Client: The target is ScmC, a SynChlorMet cassette protein from Oscillospiraceae, or possibly one domain of it. Its sequence: MNRYKIADLGVEIKSLQKTLKVRSKPYICEDVEKIDIKIHMTDEKLQKLKDKHPTLGFDELEYIFTGFAFSNSILDFNGFCLHSSAVSVDNKAVLFSAPCGTGKSTHTRLWTEYFGKEKAVIINDDKPAIRLVDDVFYVYGTPWSGKNNIHTNIKVPLQAIVFIRQSEENYVEVLKSREVVKLLMEQSLRPFSSNNDGMSNLLNILDSIIKKIPIYRLGCNISMDAVELIYSTVNGA

The starting binder is a nanobody: DVQLQASGGGSVQAGGSLRLSCVASQNISSLNGLGWYRQVPGSQRERVALIIGGEIHYAGSVEGRFTISRDNAKNSIYLQMNNLKPEDSAVYYCRAILGRIYWGQGTQVTVSS

The two are predicted to dock like this:
């Protein structure tokens, strides 16, 4: 059982499997004074998950479902997890969100190629955490980073959220409020049904996001032109 | 729809200078991603100089020799190219961004040894 600092929160994790232990190592903080979140996997819980999902291994089940537990718990701390790939350039974070298989990770990889790995850092390639702290939205790395295991233990102010659509021609548009709400709800990790306050907390945070954070659609192909298009748009003239 | 008109190309000896100009159909203060790119036949178009997010970026091969600038009153962007080398020979394109990428027509630069 180890103590961690994740999204500026004290997190106690009791894990039984290797993937979570390995991927959480960058977040180890033995000196954390307050435990805000407890994620304790037991043999009984893990076996129940295996019974429900027989085609998944124990290692995968622990990794996935502890990610859901974290995302549900962070709702009590003015935060949520967005299914996205998050990249930082010049201490400003841009999140690229889309349904699985649409190319969000491919696009943020293009950012690292365009700017170089020293300048463009992928914060998290699957489930970055977003928290409102002192009227600023921050993006945090987390251990739950998807298949490619790309995550960095950093905290970066949120600059923009971009919903990706595959397109042969590159274009950017500003999304209307109704469409933005739909997309954010679809891509946000939802509270458990047993968490009665969780949905209200999520809706309150998403409302604040919509009011404060620019949100775009990027229709794009796999090109450096797509990177330049969206980068120039979020940074304005 | 943004229209860009590039000019100022030509032939010059190595070590010489040229100044490229690009006039936009719209007020350039409303455009983003103003820049110059170049292309040698058979190769991909490459960035030469770019004004983006309030910062100026140069390709390593031209840094210190080329200078991008803008004149909002003349609705123009410029590329001053000093100490030209034969490897700078290419077709040069100006570019702007307004929800989409817009390219100017190319202007040929030829640098002889």

Where is the site?

Consultant: On the target's C-terminal helix, around D225 to G236, with the strand at Y171 and V172 and a patch near Y114. Numbering runs sequentially along each chain, without an antibody scheme. All structures and binding outcomes here are computed predictions, not assay measurements.

Client: Each trial mutates the best design so far, the parent. What about L50→M + E55→D in CDR2 + R100→L in CDR3?

Consultant: Predicted binding is far weaker, with no reliable pose. In the parent, L50 grazes target Y114, E55 lies near the like-charged target D90, and R100 forms a salt bridge with target E169 while resting against Y171. Leucine cannot keep that bridge, but three simultaneous mutations leave the cause open.

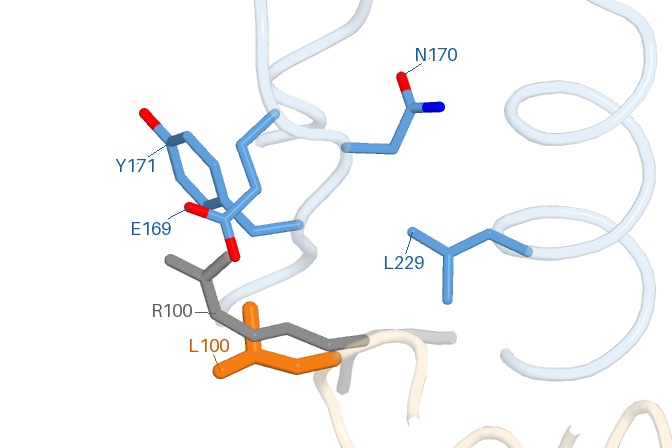
R100→L beside target E169, Y171 and L229, with the old side chain gray, the new one orange and target residues blue. Each close-up shows one of several predicted models, with close polar atoms joined by dashes; the discussion ignores those that don't recur across predictions.

Client: And L31→V in CDR1 + L50→I + R95→V in CDR3?

Consultant: This is predicted to bind worse, and its placement is uncertain. The two leucines only brush the target, at A237 and Y114, whereas R95 pairs with target E228. Losing that charge pair is a plausible cause, though it is not isolated here.

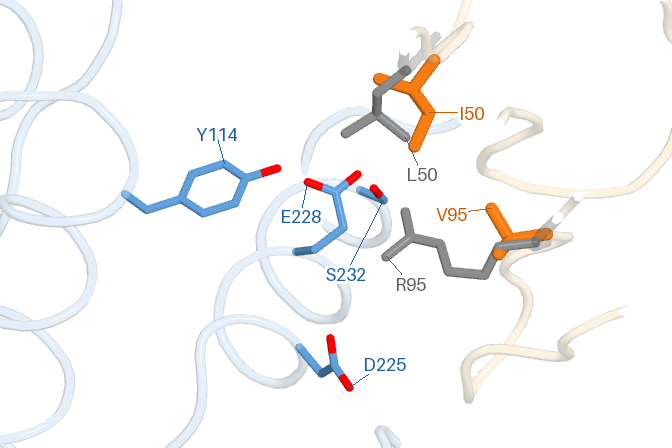
R95→V and L50→I with target Y114, D225, E228 and S232.

Client: What happens with G33→H in CDR1 + G53→Y in CDR2 + R100→Q?

Consultant: Predicted affinity is much lower, and the model cannot place the binder with confidence. G33 skims target S232, and G53 skims N235 and G236. Rings may crowd the helix there, while glutamine gives up the charge that pairs with target E169.

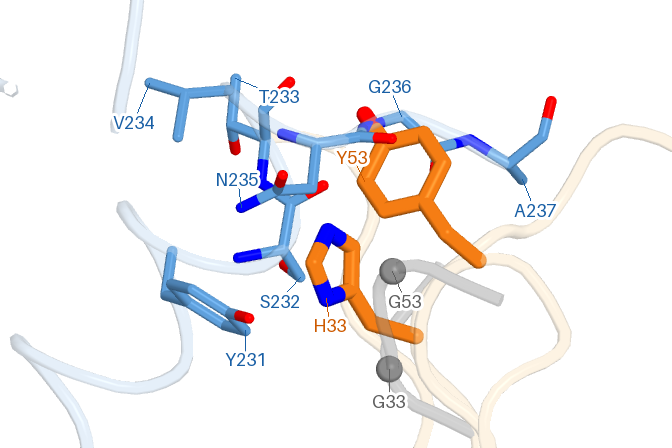
G53→Y and G33→H, laid onto the parent's pose, with target Y231 through A237.

Client: What does R95→L do alone?

Consultant: It is predicted to be very harmful, leaving no dependable pose. Leucine keeps some of arginine's hydrocarbon bulk but offers target E228 no positive charge, which suggests the salt bridge matters.

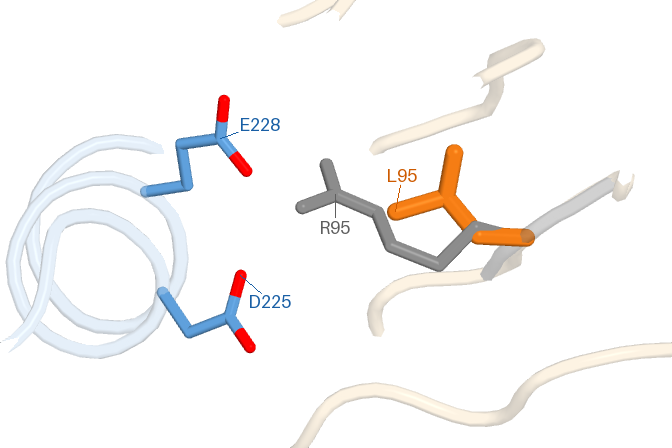
R95→L, laid onto the parent's pose, with target D225 and E228.

Client: And R100→I alone?

Consultant: That is predicted to weaken binding sharply, with the pose unresolved. Arginine can both lie along target Y171 and pair with E169. Isoleucine, like leucine and glutamine earlier, is neutral and shorter, so charge and reach probably count here.

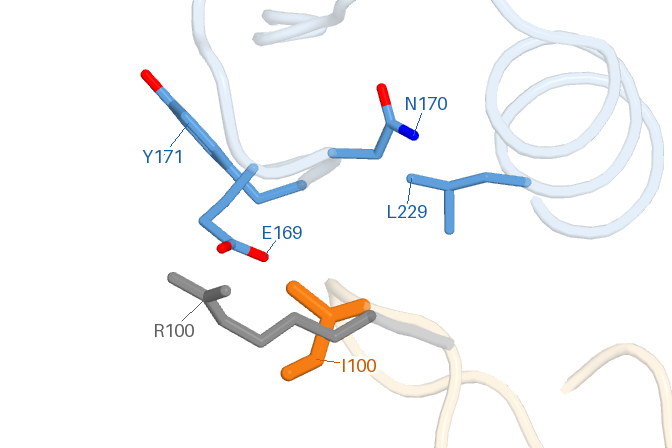
R100→I with target E169, Y171 and L229.

Client: How does I97→Y in CDR3 fare?

Consultant: It is predicted to bind far worse, without a trustworthy pose. I97 makes a hydrophobic contact with target L229, and a large, rigid ring may not fit that space.

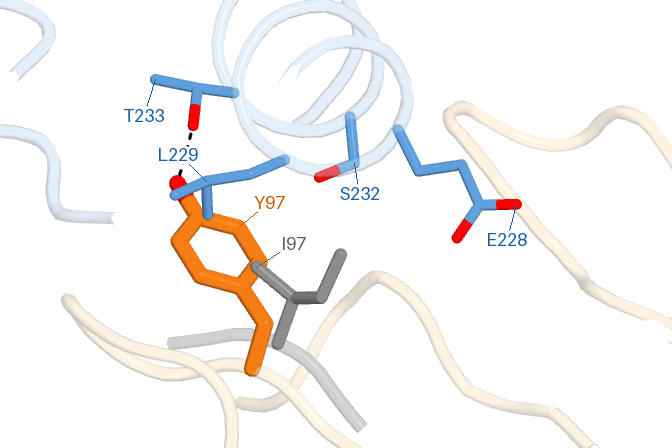
I97→Y with target E228, L229, S232 and T233.

Client: What about I97→R?

Consultant: Predicted affinity again falls steeply, and no convincing pose emerges. Although target E228 is nearby, the partner here is the nonpolar L229. Both substitutions suggest a preference for a compact hydrophobic side chain.

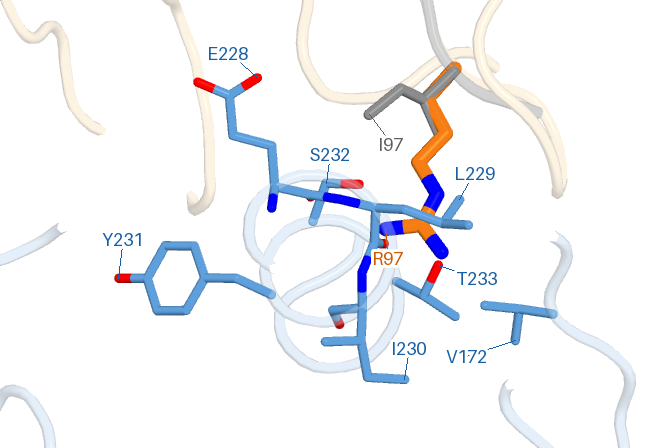
I97→R, laid onto the parent's pose, with target V172 and E228 through T233.

Client: What does G99→L in CDR3 do?

Consultant: It is predicted to strengthen binding. Glycine holds target V172 through a backbone-to-backbone hydrogen bond. Leucine keeps that bond and adds side-chain packing against the same valine, probably burying more nonpolar surface. In the framework, R47 gains a salt bridge with target E228, while Y37 stops packing against it. This variant becomes the parent.

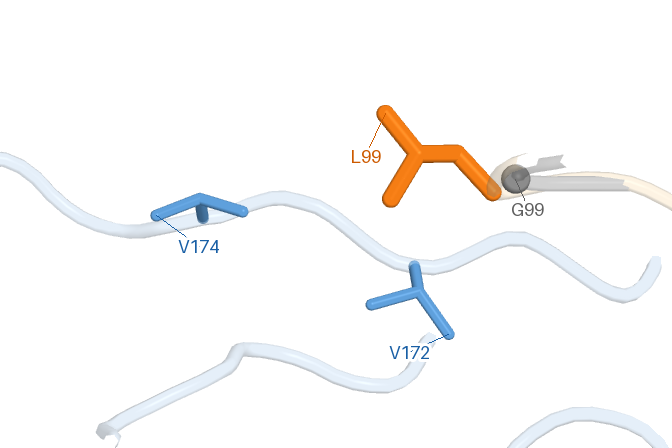
G99→L with target V172 and V174.

Client: And N32→E in CDR1?

Consultant: Predicted binding is much worse. Asparagine sits against target S232 and G236 and hydrogen-bonds to the backbone of A237; glutamate keeps only the G236 contact. A negative charge may be unwelcome at a helix's C-terminal end, where backbone carbonyls are exposed. N32 stays.

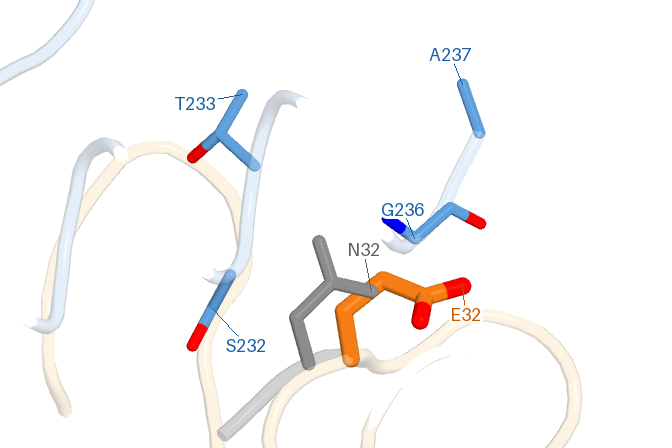
N32→E with target S232, T233, G236 and A237.

Client: How about H57→K in CDR2?

Consultant: Predicted affinity is higher. Histidine has no lasting contact with the target, and lysine merely comes near the like-charged target K119, so the contacts do not explain the gain. K57 joins L99 in the parent.

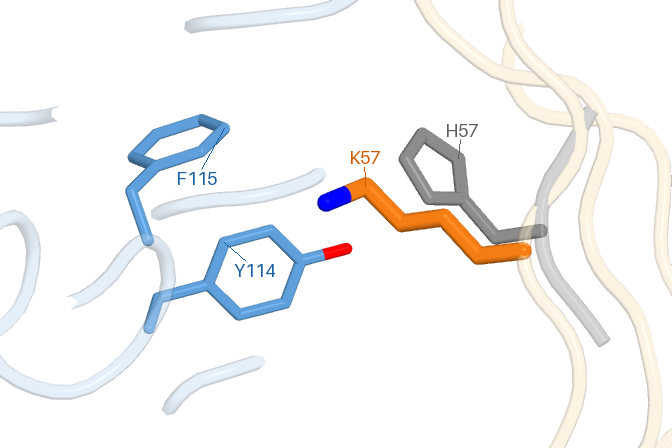
H57→K with target Y114 and F115.

Client: What follows from I101→R in CDR3?

Consultant: It is predicted to be strongly harmful, and the binding pose becomes doubtful. I101 nestles against target D225. Arginine might seem a natural partner for aspartate, but the position apparently suits compact packing better than a long, charged side chain.

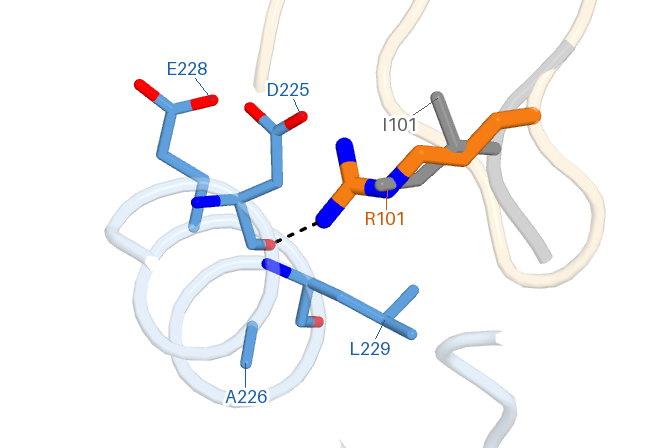
I101→R with target D225, E228 and L229.

Client: And I28→L in CDR1?

Consultant: That is predicted to be harmless, with binding about unchanged. Neither isomer makes steady contact with the target, which fits the lack of effect. The parent keeps I28.

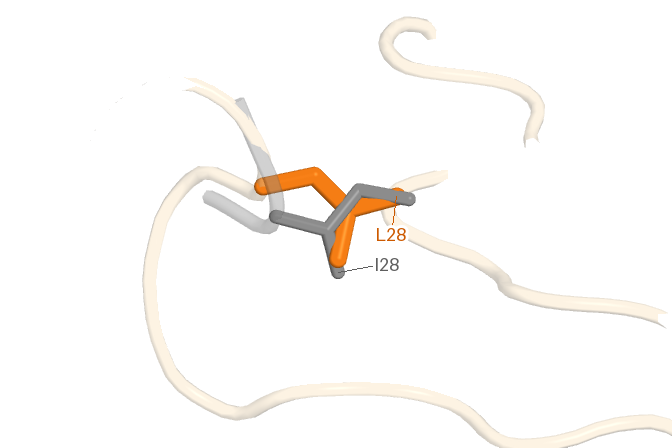
I28→L, with no target residue close enough to be drawn.

Client: What about S29→D + G33→A + G53→V?

Consultant: Together they are predicted to bind better. Position 29, in CDR1, has no steady contact either way, and A33 grazes target S232 as glycine does. V53 turns glancing contacts into packing against target Y231 and N235. Binder I97 also gains contact with target E228, while N32 loses its G236 contact and A237 hydrogen bond, so that bond seems dispensable. Valine filling a small gap is a plausible explanation, but no mutation is isolated. All three carry forward.

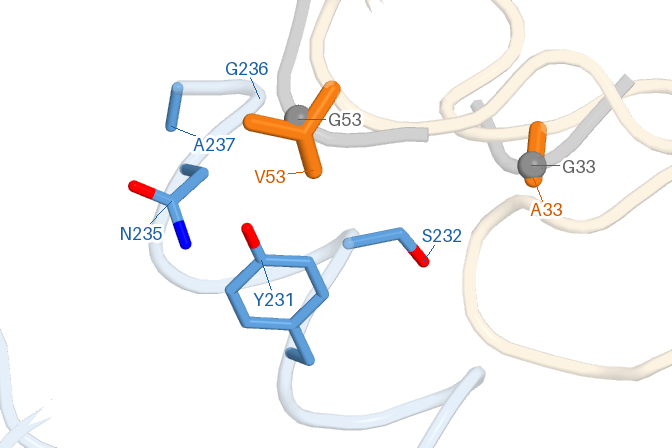
G53→V and G33→A with target Y231, S232, N235, G236 and A237.

Client: And A33→L + I97→Y + L99→K?

Consultant: The combination is predicted to weaken binding greatly, with no settled pose. Leucine adds bulk beside target S232, tyrosine replaces the isoleucine lying against E228 and L229, and lysine brings charge to the nonpolar V172. I97→Y is already predicted to be harmful alone, so the other two cannot be judged separately.

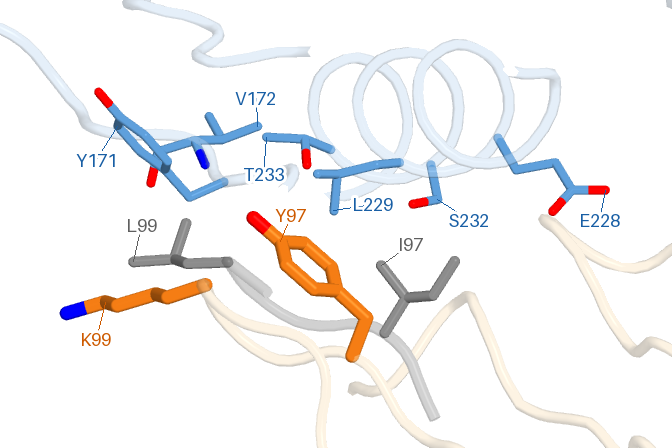
I97→Y and L99→K with target Y171, V172, E228, L229, S232 and T233.

Client: What does R95→L do in this parent?

Consultant: Predicted affinity is far lower. R95 now bridges to both target D225 and E228, while leucine makes no stable contact. Binder Y37 gains a hydrogen bond to target D225, and K57 settles against target Y114, but R47 loses its hydrogen bond to that tyrosine. The new contacts apparently cannot replace the charge pairs, so R95 stays.

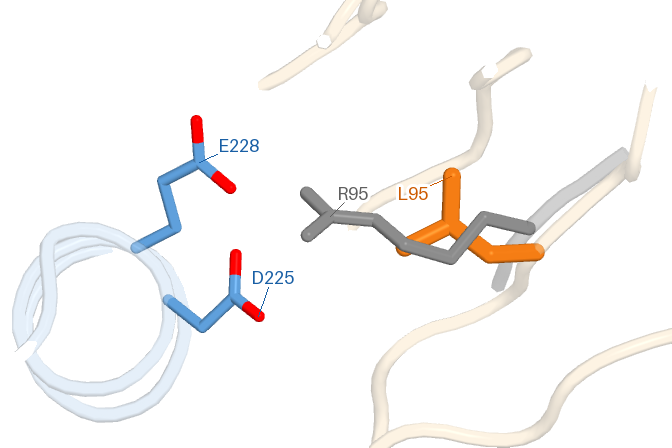
R95→L with target D225 and E228.

Client: Which design is best overall?

Consultant: The one carrying S29→D + G33→A + G53→V + H57→K + G99→L. It is predicted to bind far better than the start, with a confidently modelled interface. Its sequence: DVQLQASGGGSVQAGGSLRLSCVASQNIDSLNALGWYRQVPGSQRERVALIIVGEIKYAGSVEGRFTISRDNAKNSIYLQMNNLKPEDSAVYYCRAILLRIYWGQGTQVTVSS

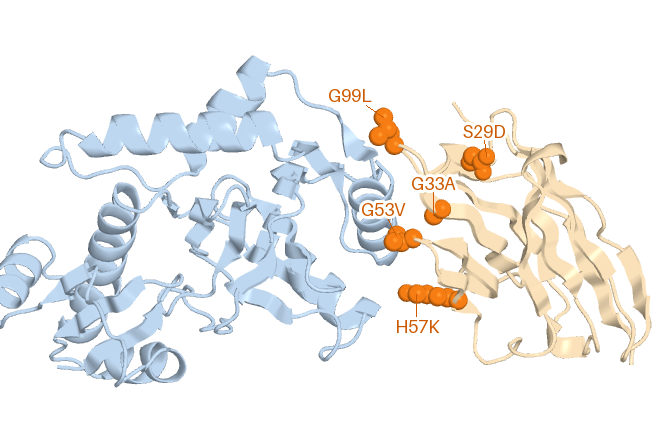
The whole final complex, with the target pale blue, the binder pale orange and side chains that differ from the start as orange spheres.

Client: So what does this target want from a binder?

Consultant: The predictions favor arginines facing its acidic residues: binder R95 against target D225 and E228, and R100 against E169 and Y171. Around them, they favor aliphatic side chains: I97 on target E228 and L229, I101 on D225, L99 on V172 with its backbone hydrogen bond intact, and probably V53 on Y231 and N235. They also favor neutral N32 beside target S232 and, for unclear reasons, K57.

Other modelled contacts go untested individually: binder Y37 and R47 engage target E228, R47 also bonds to Y114, I52 lies along the helix, and E55 pairs with K119.

The predictions argue against removing the charge at binder positions 95 or 100, tyrosine or arginine at 97, arginine at 101 and glutamate at 32. Bulky residues at 33 and a ring at 53 are also suspect, though they appear only in combinations.